The target is a DUF1508 domain-containing protein from Oribacterium sp. KHPX15.

Target sequence: MGYKYFIKKGGKGYYFGLFPNNNNNQPLAISGDYTTYKEAEEAIVDLKSLMKSSTELFHISKEDTGYFLKLIENDKGIVFHRDIAFPHRYEALHCIERVYKNFDAPLKIK

Starting binder: NIIDIIVPFLLNAQNFYLYFAFVYRRFRNKSPATIQELDDYYEELAELRKRIRRAEESGDEEALRRLIEEFAAAFERTRRFLERVLSQ

Backbone model:
Amino acid sequence: MGYKYFIKKGGKGYYFGLFPNNNNNQPLAISGDYTTYKEAEEAIVDLKSLMKSSTELFHISKEDTGYFLKLIENDKGIVFHRDIAFPHRYEALHCIERVYKNFDAPLKIK
Amino acid sequence: NIIDIIVPFLLNAQNFYLYFAFVYRRFRNKSPATIQELDDYYEELAELRKRIRRAEESGDEEALRRLIEEFAAAFERTRRFLERVLSQ
Repeated sequence: MGYKYFIKKGGKGYYFGLFPNNNNNQPLAISGDYTTYKEAEEAIVDLKSLMKSSTELFHISKEDTGYFLKLIENDKGIVFHRDIAFPHRYEALHCIERVYKNFDAPLKIK
Repeated sequence: NIIDIIVPFLLNAQNFYLYFAFVYRRFRNKSPATIQELDDYYEELAELRKRIRRAEESGDEEALRRLIEEFAAAFERTRRFLERVLSQ
């Protein structure tokens, strides 16, 4: 199963996610919001560059509701995170593994 | 020795997360108490990695050396735990 970036329009503008090729509803992680589609496109390029060069990318924070995954503070200001907590740490770690293996995916329209 | 090779490897964030993703998969069917022990070892190593990053950013060579030694000792304890649980 392959992955893709897909840009969606929401109530706060555009955002992207890293999705399986066969659906647009179960992303590994999603971005924050961008005013334009073009800005979201550019942020995907920046995210790929950051993923290739960074030695410290993700934080798993333990909260009352579970384990939250988010991209650590970065000089590009990019948000890339999971908006729903995982019940177990291994699920968050598995998600990180999938992101590292698939972050260089193509951007697709559908 | 193995520790001198593995510790620099695990100081890289991607390697650390991939290594522990593999470890936690091997623990999927262990008791909640055993998984909690693994969580405790993981959290100690993760905290030390954060402190090492801060020492690197500040250029504090003495703190960096000390923290890497602490990380190596913590990983040795983690390794012994993993051997005990996974060899049974």

All structures here are computed rather than measured, and every effect on binding is a model's judgment of the predicted interface.

What does the edit Y42I, in the binder's third helix, do to the starting design? It is expected to hurt. The binder's Tyr42 rests against the target's Arg89 and Leu93, and with isoleucine the model cannot place the binder reliably. A short, branched side chain may fail to cover that surface. The starting design remains the incumbent, the best design so far.

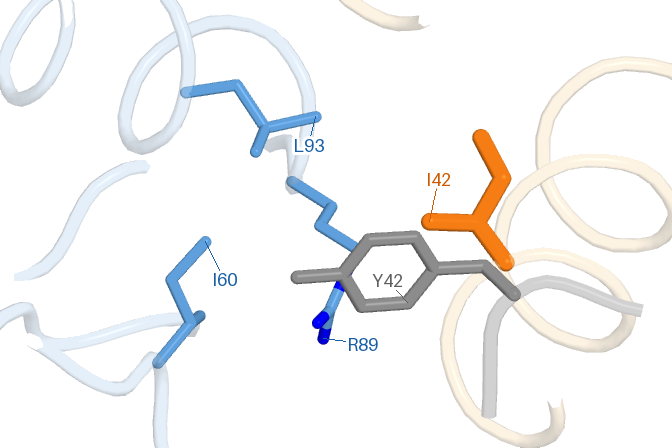
Y42I near the target's Ile60, Arg89 and Leu93, with the old side chain gray, the new one orange and target residues blue. Each close-up shows one of several predicted models, with close polar atoms joined by dashes; the text counts only contacts that most of the models share.

How does a variant with A13H and Y24K, both in the second helix, fare? It comes out far behind in the prediction and is dropped. The binder's Ala13 lies against the target's Thr55 and Glu56, and its Tyr24 against the target's Arg89, Tyr90 and Leu93. Histidine might crowd the first site and lysine might repel Arg89, but no dependable complex emerges, and the two effects cannot be separated.

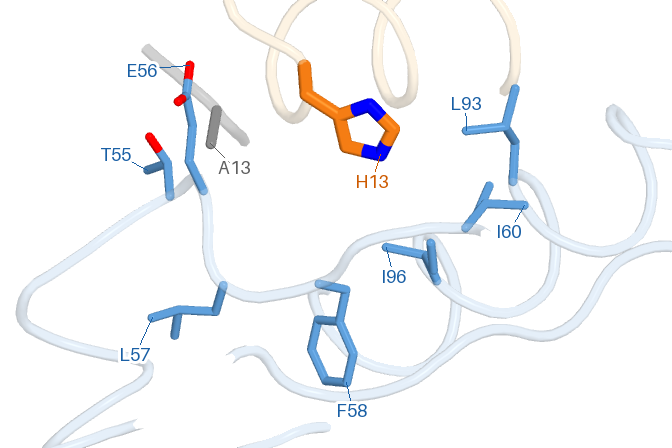
A13H beside the target's stretch from Thr55 to Phe58.

What if two binder rings become aliphatic, through F20V and Y42L? This variant is much less likely to bind, by the model, so the incumbent stays. Phe20, in the second helix, only grazes the target's Leu93, while Tyr42 leans on both that residue and the target's Arg89. Without the rings, the binder's placement is uncertain.

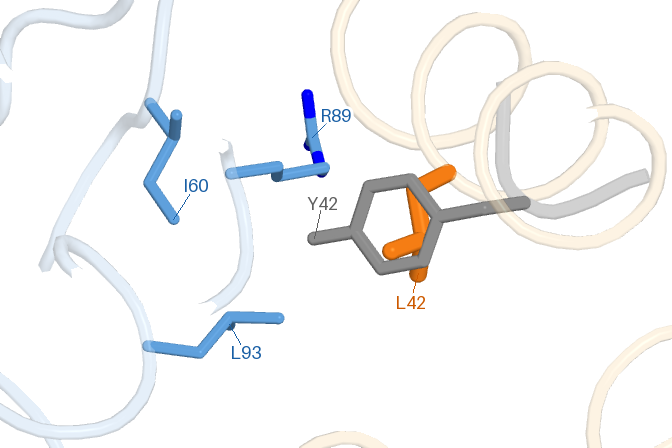
Y42L with the target's Ile60, Arg89 and Leu93.

And Y42L by itself? It is expected to reduce affinity, though less than the pair, and is not kept. Again the packing of Tyr42 gives way to an unsettled complex. Hydrophobicity alone seems insufficient here, and the comparison suggests that F20V adds a cost of its own alongside Y42L.

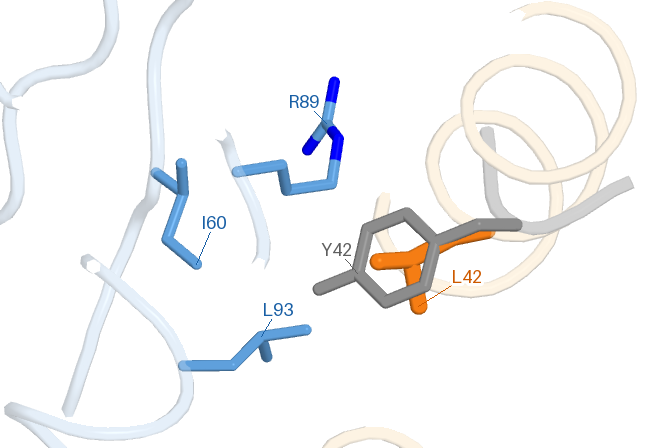
The single edit Y42L near the target's Arg89 and Leu93.

What comes of Q14Y, in the second helix? The variant falls behind in the prediction and is set aside. The binder's Gln14 touches the target's Tyr100. Two tyrosines could stack in principle, but the model finds no convincing arrangement for the variant, so an aromatic neighbor is no guarantee that a ring will suit.

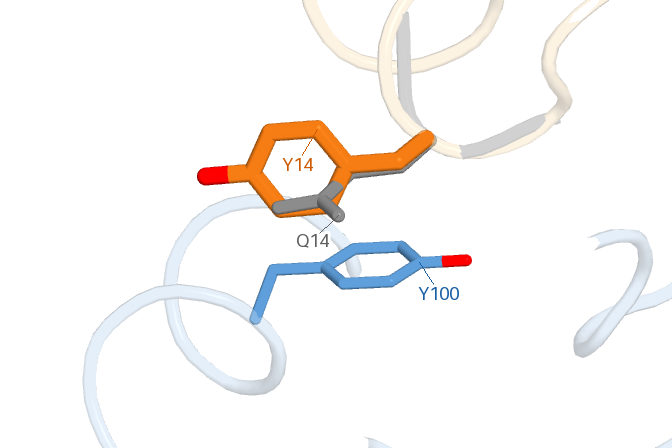
Q14Y, laid onto the incumbent's pose, beside the target's Tyr100.

One turn along, how does L18E do? It is expected to hurt, and leucine stays. The binder's Leu18 sits against the target's Glu97, whereas the variant has no well-defined docking. Repulsion between two neighboring glutamates is a plausible cause.

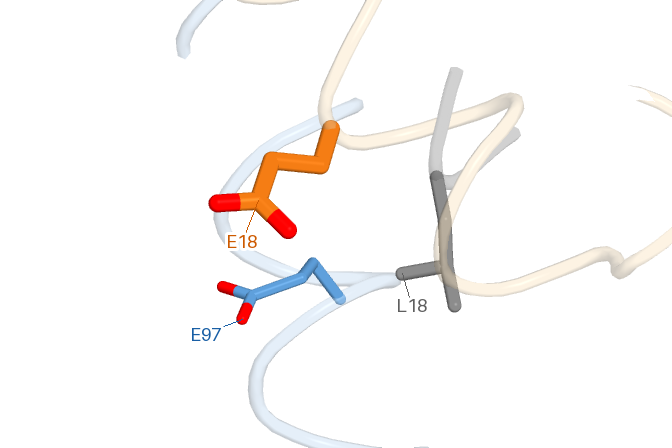
L18E next to the target's Glu97.

Does R25T, further down the second helix, make a difference? By the model, it leaves the design less likely to bind, so arginine is retained. The binder's Arg25 has no consistent contact with the target, yet threonine leaves the complex uncertain. The contacts do not explain this result.

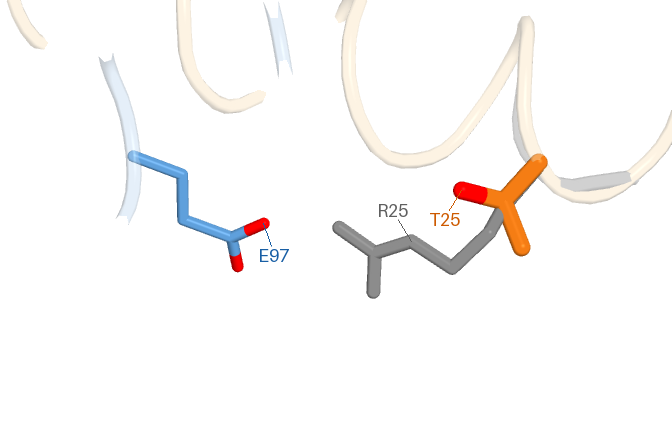
R25T, laid onto the incumbent's pose, with the target's Glu97.

What happens when the third helix takes D39I and Y42F together? Affinity is expected to drop sharply, and neither edit is kept. In the incumbent, Asp39 forms a salt bridge with the target's Arg89, which Tyr42 also contacts. Isoleucine cannot form that bridge, and phenylalanine lacks tyrosine's hydroxyl. Either loss could be why the model no longer settles on a complex.

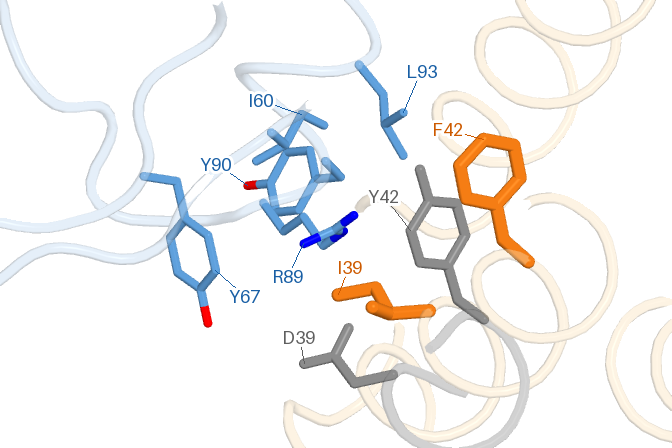
D39I and Y42F among the target's Tyr67, Arg89 and Leu93.

What does A21L do in the second helix? It is expected to enhance affinity, and this variant becomes the incumbent. The binder's Ala21 reaches only the target's Leu93, while leucine also meets the target's Tyr90 and His94. The larger nonpolar side chain probably fills spare room against that target helix. Elsewhere, the binder's Tyr24 gains a hydrogen bond to the target's Arg89, and its Asp39 a salt bridge with the target's Lys62.

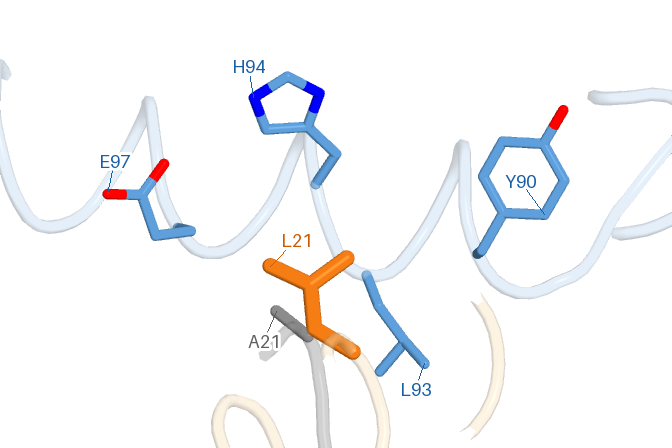
A21L facing the target's Tyr90, Leu93, His94 and Glu97.

With Leu21 carried forward, how do A13Y and E43Q fare? They come out far behind in the prediction and are discarded. The binder's Ala13 contacts the target's Glu56, and its Glu43 pairs with the target's Arg89. The variant cannot be placed with confidence. Tyrosine may be too bulky at position 13, and glutamine removes the charge at 43, but neither is tested alone.

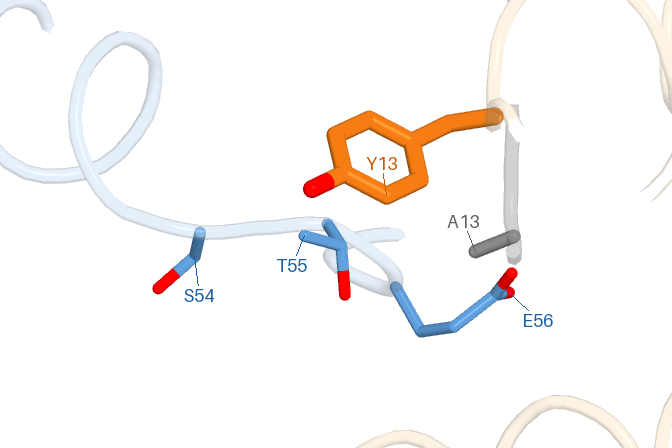
A13Y near the target's Ser54, Thr55 and Glu56.

How about D39Y? It is expected to hurt badly, so aspartate stays. In the incumbent, Asp39 makes salt bridges with the target's Lys62 and Arg89 and a hydrogen bond with the target's Tyr67. Tyrosine yields no trustworthy complex, presumably because a large neutral ring cannot replace a compact acid between two positive groups.

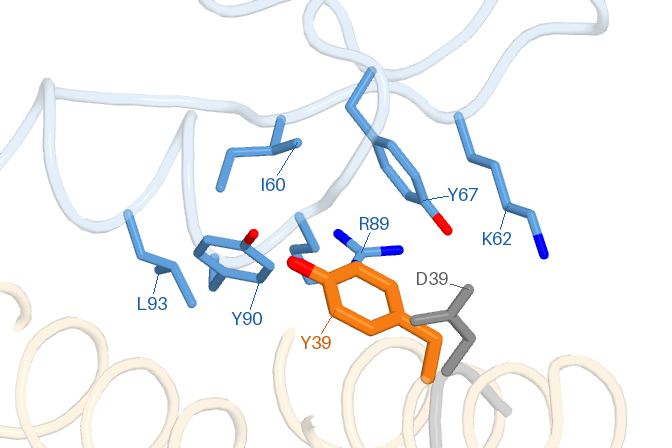
D39Y, laid onto the incumbent's pose, among the target's Lys62, Tyr67 and Arg89.

What follows from L18P? The variant is far less likely to bind, by the model, and is rejected. The binder's Leu18 now only brushes the target's Glu97, so little direct contact is at stake, yet the docking becomes unreliable. Proline lacks the backbone hydrogen that a helix needs and probably distorts the binder's second helix.

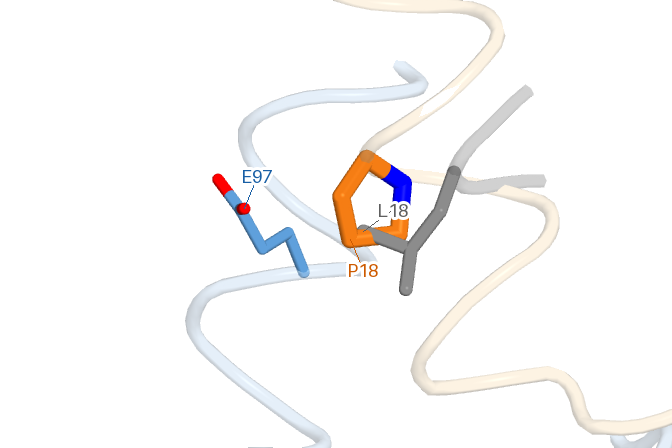
L18P opposite the target's Glu97.

How does Y42F do on its own? It lands far behind the incumbent in the prediction, and tyrosine is kept. The binder's Tyr42 lies against the target's Arg89, and removing just its hydroxyl leaves the binder without a clear placement. The hydroxyl seems to matter, although no hydrogen bond from it to the target appears, so the contacts leave the reason open.

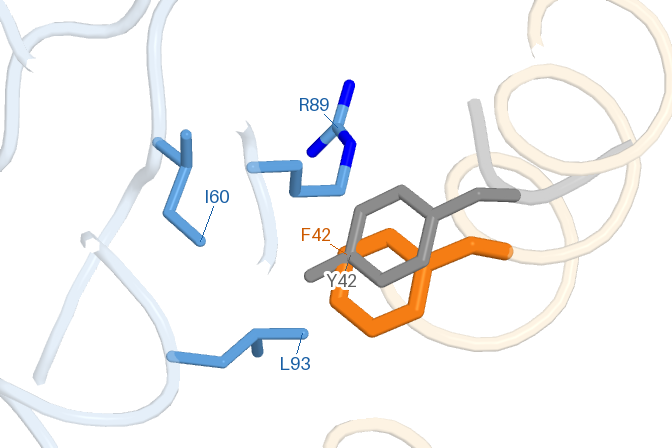
Y42F beside the target's Ile60, Arg89 and Leu93.

What is the effect of Q14R? It is expected to enhance affinity greatly, giving a new incumbent. The binder's Arg14 keeps the contact that glutamine makes with the target's Tyr100 and adds a salt bridge to the target's Glu97. Arginine appears to suit both neighbors, with a long chain to lie along the ring and a positive tip that glutamine and tyrosine lack.

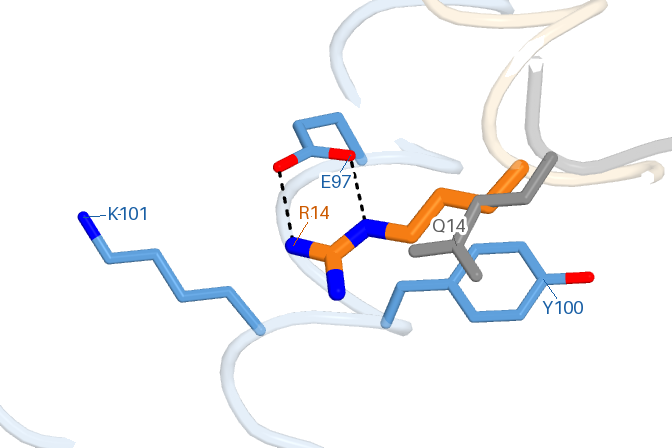
Q14R with the target's Glu97, Tyr100 and Lys101.

Where does Y24E leave the design? It is far behind in the prediction, and the incumbent stands. The binder's Tyr24 hydrogen-bonds to the target's Arg89 and spreads across the target's Arg89, Tyr90 and Leu93. Glutamate still touches the first two and forms a salt bridge with Arg89, but it loses Leu93. The new charge pair apparently cannot make up for the ring's broad packing.

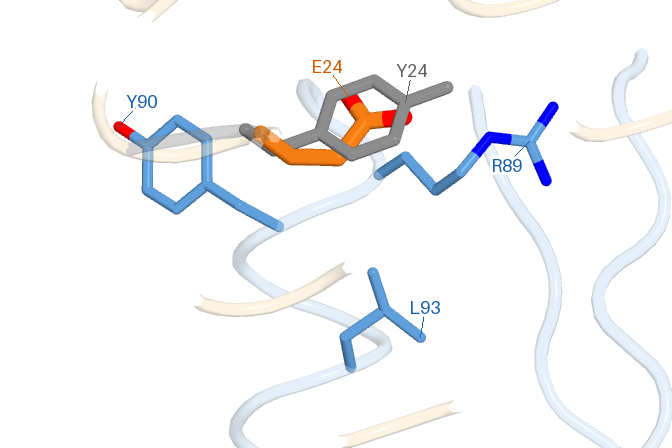
Y24E against the target's Arg89, Tyr90 and Leu93.

Does L21F change the outlook? The two designs come out about level in the prediction, so Leu21 stays. Phenylalanine meets the same target residues as leucine: Tyr90, Leu93 and His94. This patch seems to accept either large nonpolar side chain, with no evident reward for a ring.

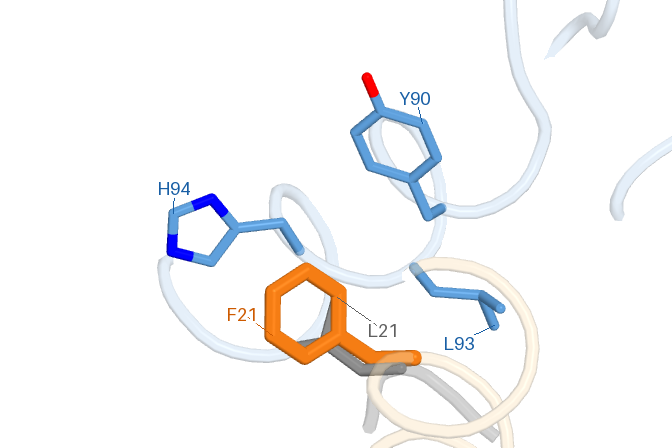
L21F facing the target's Tyr90, Leu93 and His94.

What do E43D and E56R, both in the binder's third helix, bring? Together they are expected to help, and both join the incumbent. The shorter Asp43 preserves the salt bridge with the target's Arg89, while binder position 56 has no lasting target contact before or after.

The contacts shift elsewhere. The binder's Lys50 and Arg53 settle against the target's Leu57, and Arg53 hydrogen-bonds to the backbone of the target's Thr55. The target's Glu56 loses its contacts with the binder's Arg49 and Arg53, and the target's His59 loses its hydrogen bond with Lys50. The helix may sit a little differently, but neither edit can be credited alone.

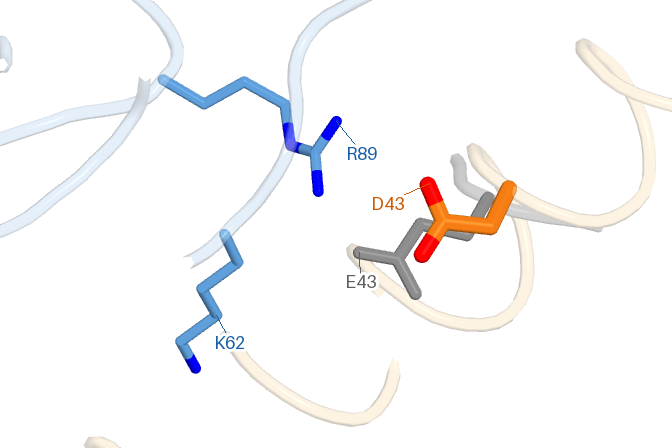
E43D near the target's Lys62 and Arg89.

How does the same binder helix take A46E and E57R? The variant is much less likely to bind, by the model, and is not adopted. Neither original residue holds a steady target contact. The new Glu46 skims the target's Ile60, and the new Arg57 forms a salt bridge with the target's Glu73.

Meanwhile, the earlier contacts with the target's Glu56 and His59 return, and the binder's Tyr17, Lys50 and Arg53 lose their respective contacts with the target's Tyr100, Leu57 and Thr55. Putting an acid beside nonpolar Ile60 may be costly, though the edits are not tested separately.

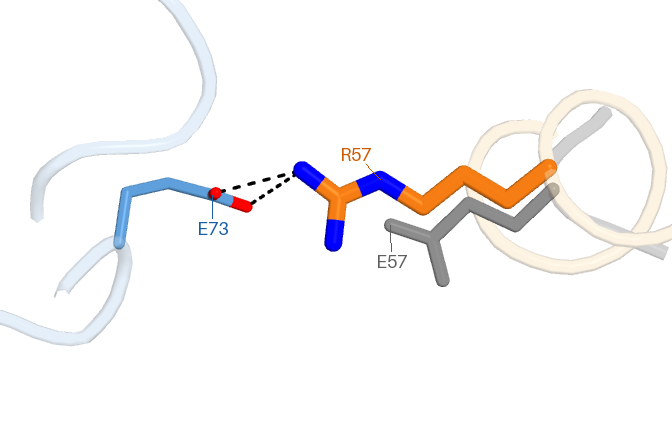
E57R beside the target's Glu73, with the incumbent laid onto the variant's pose.

The best design overall carries Q14R, A21L, E43D and E56R. It comes out far ahead of the start in the prediction, with a confidently modelled interface.

Final binder: NIIDIIVPFLLNARNFYLYFLFVYRRFRNKSPATIQELDDYYDELAELRKRIRRARESGDEEALRRLIEEFAAAFERTRRFLERVLSQ

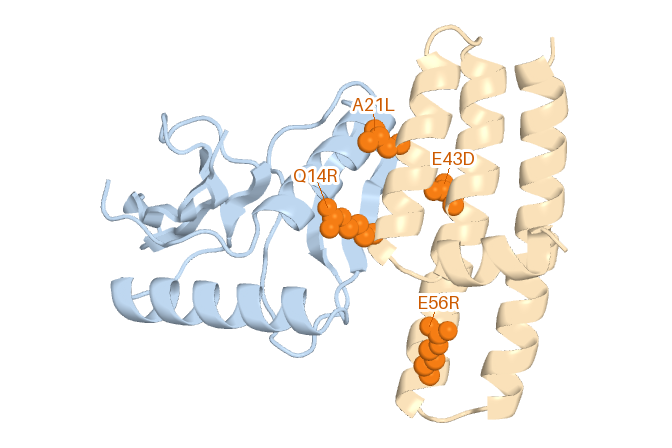
The whole final complex, with the target pale blue, the binder pale orange and the side chains that differ from the start as orange spheres.

The predictions favor a binder whose second helix covers the target helix running through Arg89 and Tyr100. Binder position 14 does best with arginine, which serves the target's Glu97 and Tyr100, and position 21 with leucine or phenylalanine against the target's Tyr90, Leu93 and His94. The binder's Tyr17, never edited, packs widely and hydrogen-bonds to the backbone of the target's Phe58.

Around the target's Arg89, the model prefers tyrosines at binder positions 24 and 42 and acids at 39 and 43. Further along the third helix, the binder's basic Lys50, Arg53 and Arg54 engage the patch formed by the target's Thr55, Leu57 and Glu73, though no variant tests them directly.

The predictions argue against glutamate or proline at binder position 18, tyrosine at 14 or 39, threonine at 25, and every replacement tried for Tyr42. Bulk at 13 and an acid at 46 are suspect only from paired edits. They also warn against trading broad packing for a salt bridge, as Y24E does, and favor adding a complementary charge while keeping the packing, as Q14R does.